Client: What stands out at this site on the target, a protein-tyrosine-phosphatase from Gammaproteobacteria?

Consultant: An arginine, projecting from a helix beside a loop with two adjacent tyrosines. Everything I say about structure and binding is a model's prediction, not an experimental finding.

Client: The target sequence is MKLLFVCLGNICRSPSAEAIYRSAFQSEGVTLDSAGTGSWHIGKAPDSRMLATLASHGVDASDLRARQFTAADFVQHDLIIVMDEQNRRDVERLRPAGDHTPVRLLLSYSNEYSGDVIDPYYEAQDGFELCFAQIQSGCSGLWEQIKQ

The starting minibinder is RKRKRRIKFAIDLKDEEYGAGLTMMINEEGEVEYDVFSANDELVEEVEEIMDELIEETDFSEDSAEEVGEKIKSALEENGVEVERIDARENGV

Predicted structure:
């Protein structure tokens, strides 16, 4: 199974989802990637504040680099996981004709949270911790569904 | 009919070994809070000292978000802490 995590900039939420999933839930036959719907961070490492937050939970995302989400991603992946409703809308605009690749909100897999993963970019430390907790919860539920 | 303002800053700091960053907020009452993000404890302490001094010595009440950002950048860089980027959002913009 090829999973793709998508947010706006691919420097906070989606690379965190990729890193958390590979650290705690990675299983045989699952490949992971992340991308952003915006273009202004392409090639950059995750946000330093998010890297520090992930590291405090034992998660290393320092090898990840931001990239642009494109229409090819629908063909190349089995499941696309978005962080918020705006991400979903932006991703859906790029869907090729006849493509049926599912696009799902990450927190639709969570038992603890619903709706959107917080965008931590202008938040204090508690916003980054909440972002981490939401992503961990969503990834846990996603893993439970996929491992079947 | 005064409009109160709330300004948030997202700040990326250069650190060759670890990621480092800073969030600062000026609330509607003019109070300033910040958080420093780094696994480098020495850098955290250094940035906190710089920021505490800046906040104590500076009145931001007449500054634009851009002017506040320049003061933050100057304080950090004059003390050897390189700033990669400052972004600001005022009143949810």
């Amino acid at each position: 199974m090829k999973l793709l995590f998508v947010c706006l900039g691919n420097i906070c939420r989606s690379p965190s989802a990729e890193a958390i999933y590979r650290s705690a839930f990675q299983s045989e036959g699952v490949t992971l990637d992340s991308a952003g719907t915006g273009s202004w961070h392409i090639g950059k490492a995750p946000d330093s504040r998010m890297l520090a937050t992930l590291a405090s939970h034992g998660v290393d995302a320092s090898d990840l680099r931001a990239r642009q989400f494109t229409a090819a991603d629908f063909v190349q992946h089995d499941l696309i996981i978005v962080m918020d409703e705006q991400n979903r809308r932006d991703v859906e605009r790029l869907r090729p004709a006849g493509d049926h690749t599912p696009v799902r909100l990450l927190l639709s897999y969570s038992n603890e949270y619903s709706g959107d993963v917080i965008d931590p970019y202008y938040e204090a430390q508690d916003g980054f911790e909440l972002c981490f907790a939401q992503i961990q919860s969503g990834c846990s539920g996603l893993w439970e569904q996929i491992k079947q | 009919r005064k409009r109160k303002r709330r300004i948030k800053f997202a700040i990326d700091l250069k650190d060759e070994e670890y990621g480092a960053g800073l969030t600062m907020m000026i609330n509607e009452e003019g109070e300033v809070e910040y958080d420093v993000f780094s696994a480098n404890d020495e850098l955290v302490e250094e940035v906190e000292e710089i920021m505490d001094e800046l906040i104590e010595e500076t009145d931001f009440s007449e500054d634009s978000a851009e002017e506040v950002g320049e003061k933050i950048k100057s304080a950090l860089e004059e003390n050897g802490v390189e700033v990669e980027r400052i972004d600001a959002r005022e009143n949810g913009v």

The first step mutates the binder from I to V at position 11 and L to Y at position 22. Both originals only graze the target's R49.

Consultant: The pair is predicted to destabilize the complex, so the start remains the running best. The replacements also just graze R49, leaving the loss unexplained.

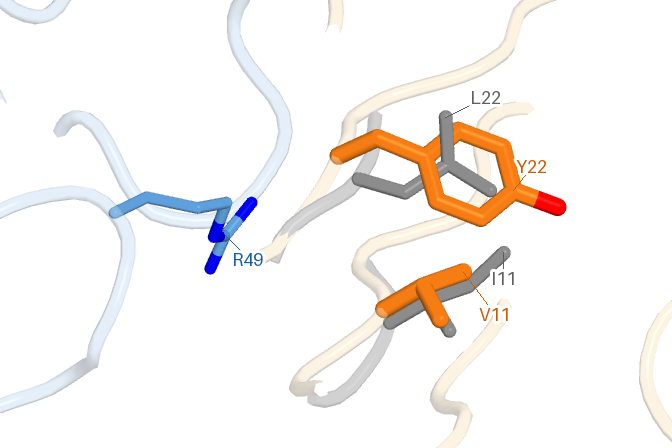
Binder mutations I to V at 11 and L to Y at 22 near R49, with old side chains gray, new ones orange and target residues blue. The close-ups each come from a single predicted structure, whose polar contacts are dashed; the text counts only contacts that most of the models share.

Client: What about F to M at position 37 and A to V at position 39? F37 lies against the target's R49, Q125 and F128; A39 has no lasting contact.

Consultant: These are predicted to stabilize the complex, and both enter the running best. M37 keeps the same partners, while V39 reaches the target's A55 and S56. The binder's D12 trades a hydrogen bond to S48 for a salt bridge with R49, and its L13 and Y18 gain backbone hydrogen bonds to S48 and A52. A closer fit along the helix may be responsible, though neither mutation can take the credit alone.

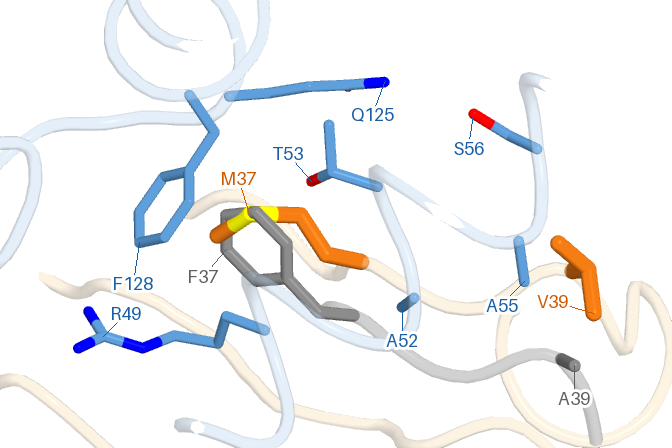
F to M at 37 and A to V at 39, with target R49, A55, S56, Q125 and F128.

Client: R to Q at position 85 and D to N at position 87? Both hydrogen-bond to the target's Y121. R85 also pairs with D47 near the positive K44 and R49, and D87 rests on both tyrosines.

Consultant: Predicted stability hardly moves, so neither is kept. Q85 only brushes K44, N87 holds Y121, and the binder's A88 backbone bonds to Y122. Shedding repulsion perhaps offsets losing the salt bridge.

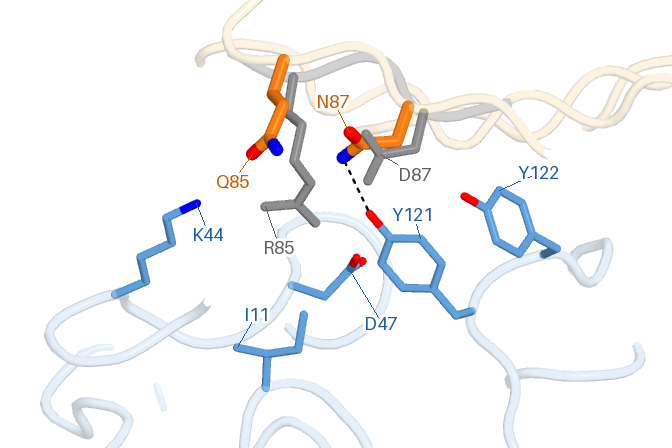
R to Q at 85 and D to N at 87, with target K44, D47, Y121 and Y122.

Client: K to L at position 8, with L to Y at position 22 again? K8 leans on the target's Y122, and L22 skims R49.

Consultant: The complex is predicted to be about as stable, and the running best stands. Both contacts persist, though the binder's D35 loses its hydrogen bond to the Q125 backbone. L8 suggests that a nonpolar chain can cover the ring as lysine does.

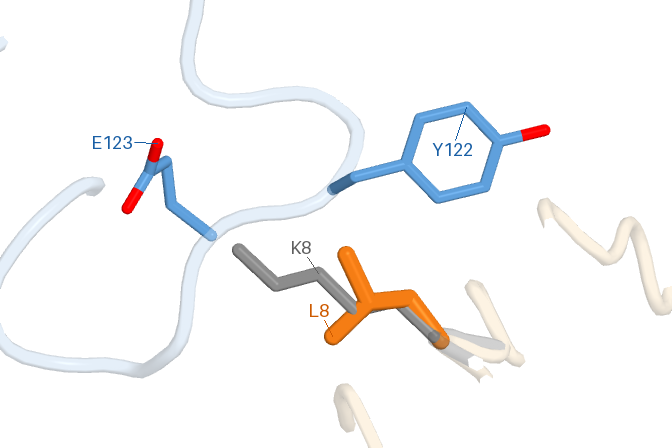
K to L at 8, with target Y122 and E123.

Client: Y to L at position 18 and S to Q at position 38? Y18 covers the target's A55 and bonds backbone to backbone with A52, which S38 brushes.

Consultant: That is predicted to destabilize the complex severely and is dropped. No reliable binding arrangement emerges. Losing the ring over A55 could matter, but so could the longer Q38.

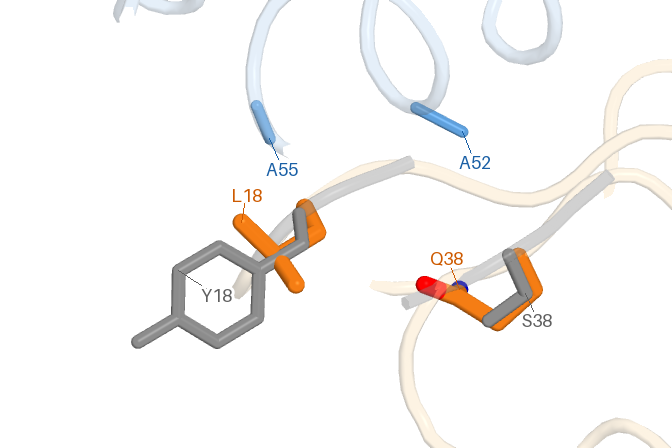
Y to L at 18 and S to Q at 38, with target A52 and A55.

Client: L to Q at position 22 alone, where leucine hardly meets the target's R49?

Consultant: It is predicted to leave stability much the same, so L22 stays. Q22 is equally peripheral, although the binder's D12 loses its salt bridge and D87 slips off Y122. The position seems tolerant.

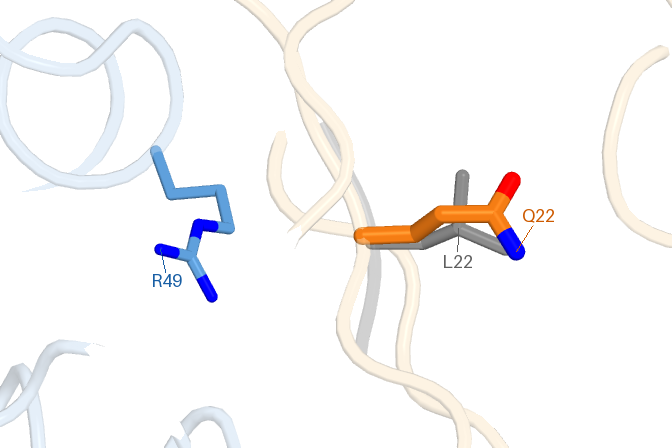
L to Q at 22, with target R49.

Client: T to H at position 23? The threonine hydrogen-bonds to the target's R49 and E123 backbone, and nestles against E123 and A124.

Consultant: Histidine is predicted to destabilize the complex greatly, and we keep threonine. The binder has no dependable placement. Probably the ring is too large to make the bonds that a short hydroxyl side chain makes here.

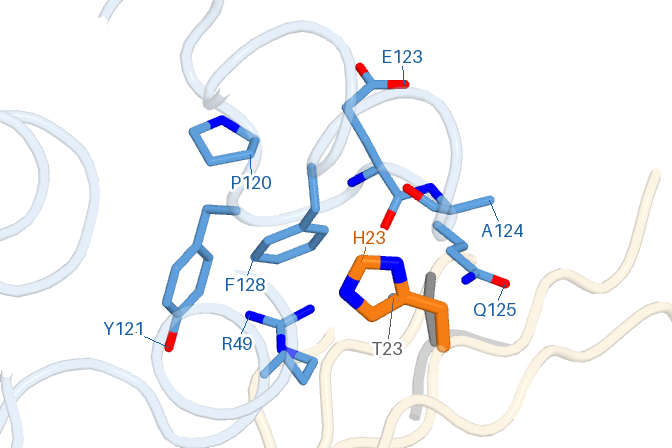
T to H at 23, overlaid on the earlier pose, with target R49, E123 and A124.

Client: A to W at position 10, where alanine sits against the target's Y121 and Y122?

Consultant: Strong destabilization is predicted, so it is discarded. The binder's position becomes uncertain, likely because the two rings leave room for a methyl group but not an indole.

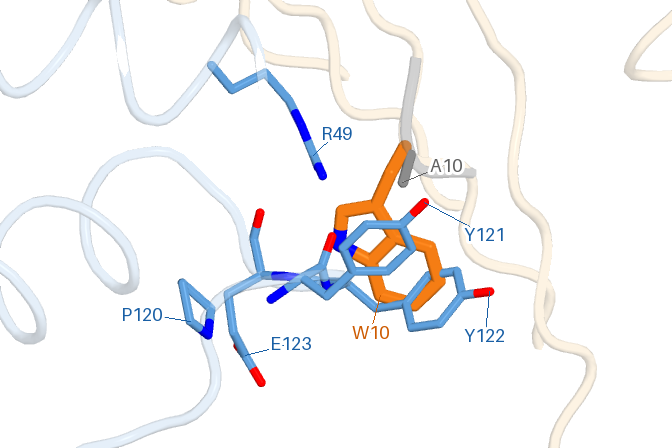
A to W at 10, overlaid on the earlier pose, with target Y121 and Y122.

Client: T to S at position 23, replacing that threonine between the target's R49, E123 and A124?

Consultant: Serine is predicted to stabilize the complex and joins the running best. It keeps both hydrogen bonds, while the packing on E123 and A124 disappears, as does the binder's D12 salt bridge. Considering histidine too, I infer a cramped spot that suits a hydroxyl with minimal bulk.

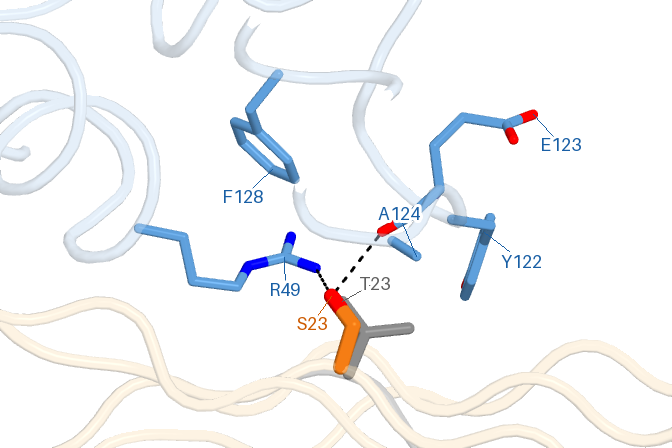
T to S at 23, with target R49, E123 and A124.

Client: A to S at position 10 and L to N at position 13? A10 meets the target's tyrosines, and L13 skims S48.

Consultant: Together they are predicted to destabilize the complex sharply, and neither survives. No trustworthy pose results. A hydroxyl may suit the rings poorly, or losing leucine may weaken the binder's fold.

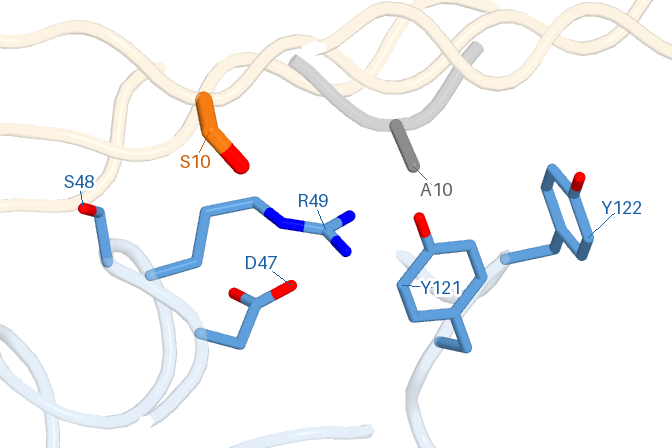
A to S at 10, overlaid on the earlier pose, with target S48, Y121 and Y122.

Client: F to Y at position 9, which has only glancing contact with the target's R49?

Consultant: The prediction shows essentially no change, and F9 stays. Y9 is just as marginal at the interface, so its hydroxyl apparently adds little.

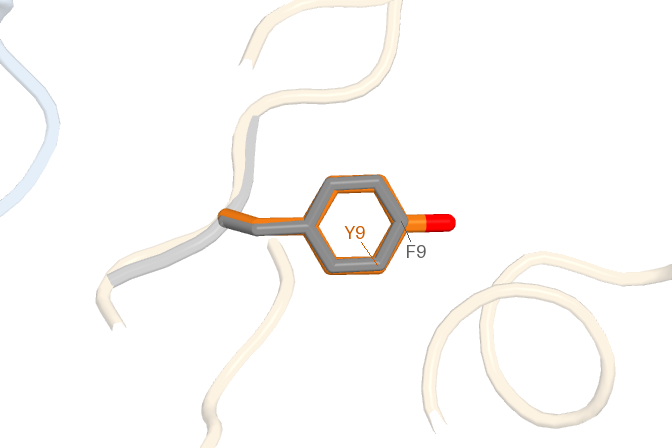
F to Y at 9, with no target residue close enough to draw.

Client: M to L at position 37 and D to W at position 87? M37 contacts the target's R49, Q125 and F128; D87 bonds to Y121 and touches both tyrosines.

Consultant: We leave these behind, as they are predicted to destabilize the complex heavily. There is no convincing pose. Tryptophan may crowd the tyrosines, or branched leucine may fit worse than flexible methionine.

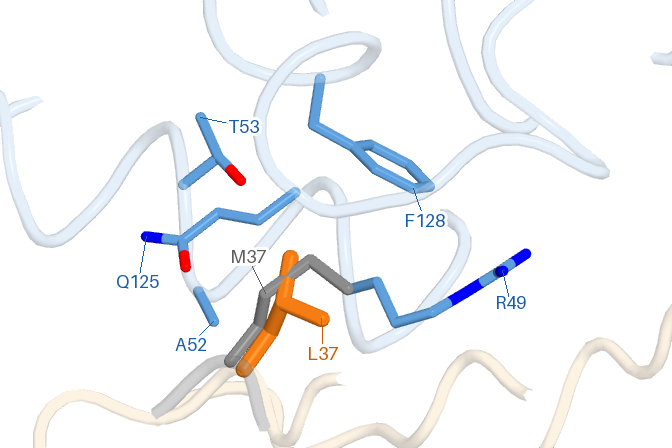
M to L at 37, with target R49, Q125 and F128.

Client: F to N at position 9, the phenylalanine that grazes the target's R49?

Consultant: This is predicted to destabilize the complex substantially and is set aside. N9 makes no lasting contact, and the binder's A10 and D87 stop packing on Y122, though D87 gains a hydrogen bond to it. Since tyrosine is tolerated, an aromatic ring here probably supports the binder's own strand.

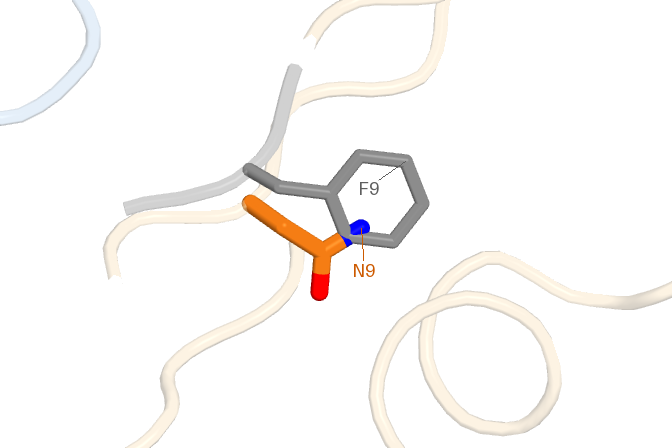
F to N at 9, with no target residue close enough to draw.

Client: D to Y at position 12 and R to I at position 89? D12 rests on the target's S48 near the like-charged D47, and R89 lies on Y122.

Consultant: A large predicted destabilization rules the pair out. The binder finds no well-defined position. Tyrosine may overfill the space by S48, but the two effects cannot be separated.

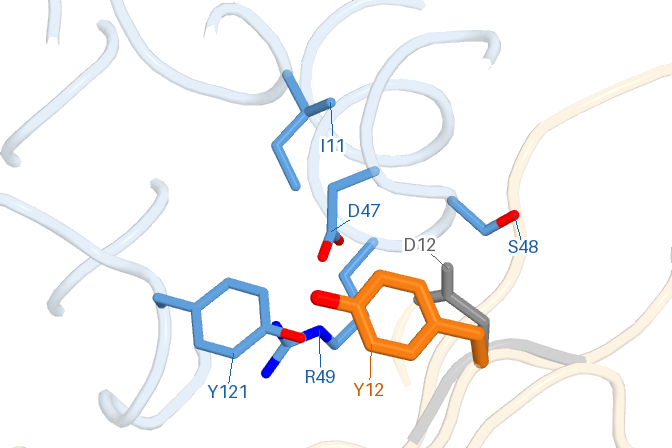
D to Y at 12, overlaid on the earlier pose, with target D47, S48 and R49.

Client: V to W at position 39, where valine covers the target's A55 and S56?

Consultant: Tryptophan is predicted to destabilize the complex, so valine stays. W39 touches the same residues, but the binder's A20 loses its backbone bond to S48, even as D12 bonds to S48 and R85 reaches H41. The bulk may shift the binder along the helix.

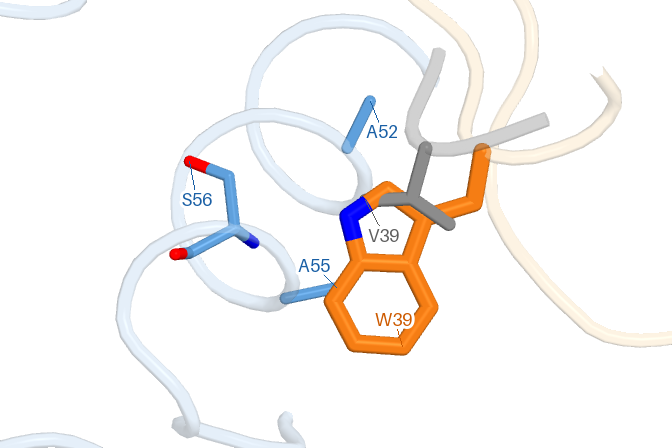
V to W at 39, with target A52, A55 and S56.

Client: L to I at position 22 and R to M at position 89? L22 brushes the target's R49, and R89 lies on Y122.

Consultant: The combination is predicted to stabilize the complex and becomes the running best. The contacts are unchanged, so they do not explain it. Methionine may suit the aromatic face, or isoleucine may favor the strand.

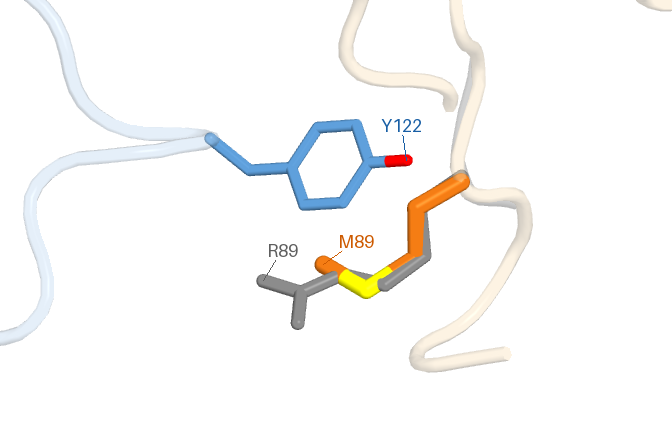
R to M at 89, with target Y122.

Client: A to G at position 10 and S to I at position 38? A10 presses on the target's tyrosines, while S38 skims A52.

Consultant: They are predicted to destabilize the complex and are not adopted. G10 scarcely reaches the rings, and I38 only skims A52. The binder's V39 gains contact with A52, but Y18 leaves A55, and Y18 and A20 lose their backbone bonds to the helix. Either the missing methyl or the bulkier I38 could loosen the fit.

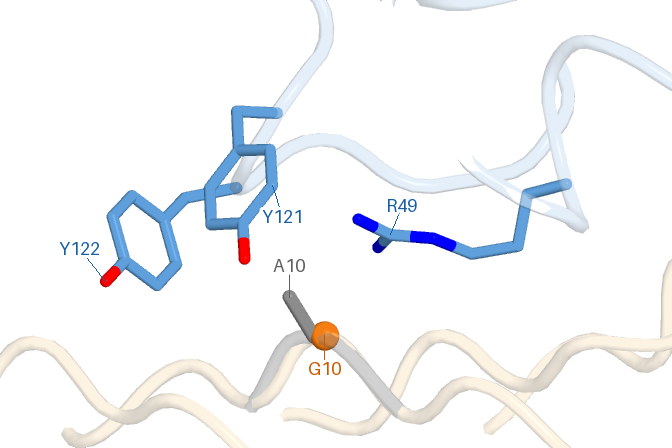
A to G at 10, with target R49, Y121 and Y122.

Client: Which design is best overall?

Consultant: The one carrying I22, S23, M37, V39 and M89. It is predicted to form a far more stable complex than the start, with a confidently modelled interface. Its sequence is RKRKRRIKFAIDLKDEEYGAGISMMINEEGEVEYDVMSVNDELVEEVEEIMDELIEETDFSEDSAEEVGEKIKSALEENGVEVERIDAMENGV

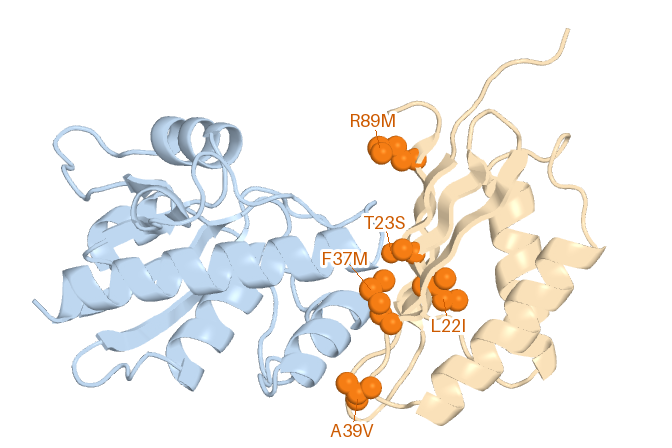
The final complex, target pale blue and binder pale orange, with side chains that differ from the start as orange spheres.

Client: So what does this target want from a binder?

Consultant: The predictions favor a small hydroxyl at binder position 23, bonding to the target's R49 and E123 backbone. At the target's Y121 and Y122, they favor alanine at 10, a compact hydrogen-bonding residue at 87, and long side chains at 8 and 89. Methionine at 37 against R49, Q125 and F128 and valine at 39 against A55 and S56 are favored as a pair, with backbone bonds from binder residues 18 and 20 securing the helix.

They also favor keeping an aromatic ring at 9 and avoiding bulky rings at 10, 23 and 39. Rings at 12 and 87 look risky too, though those appear only alongside other mutations.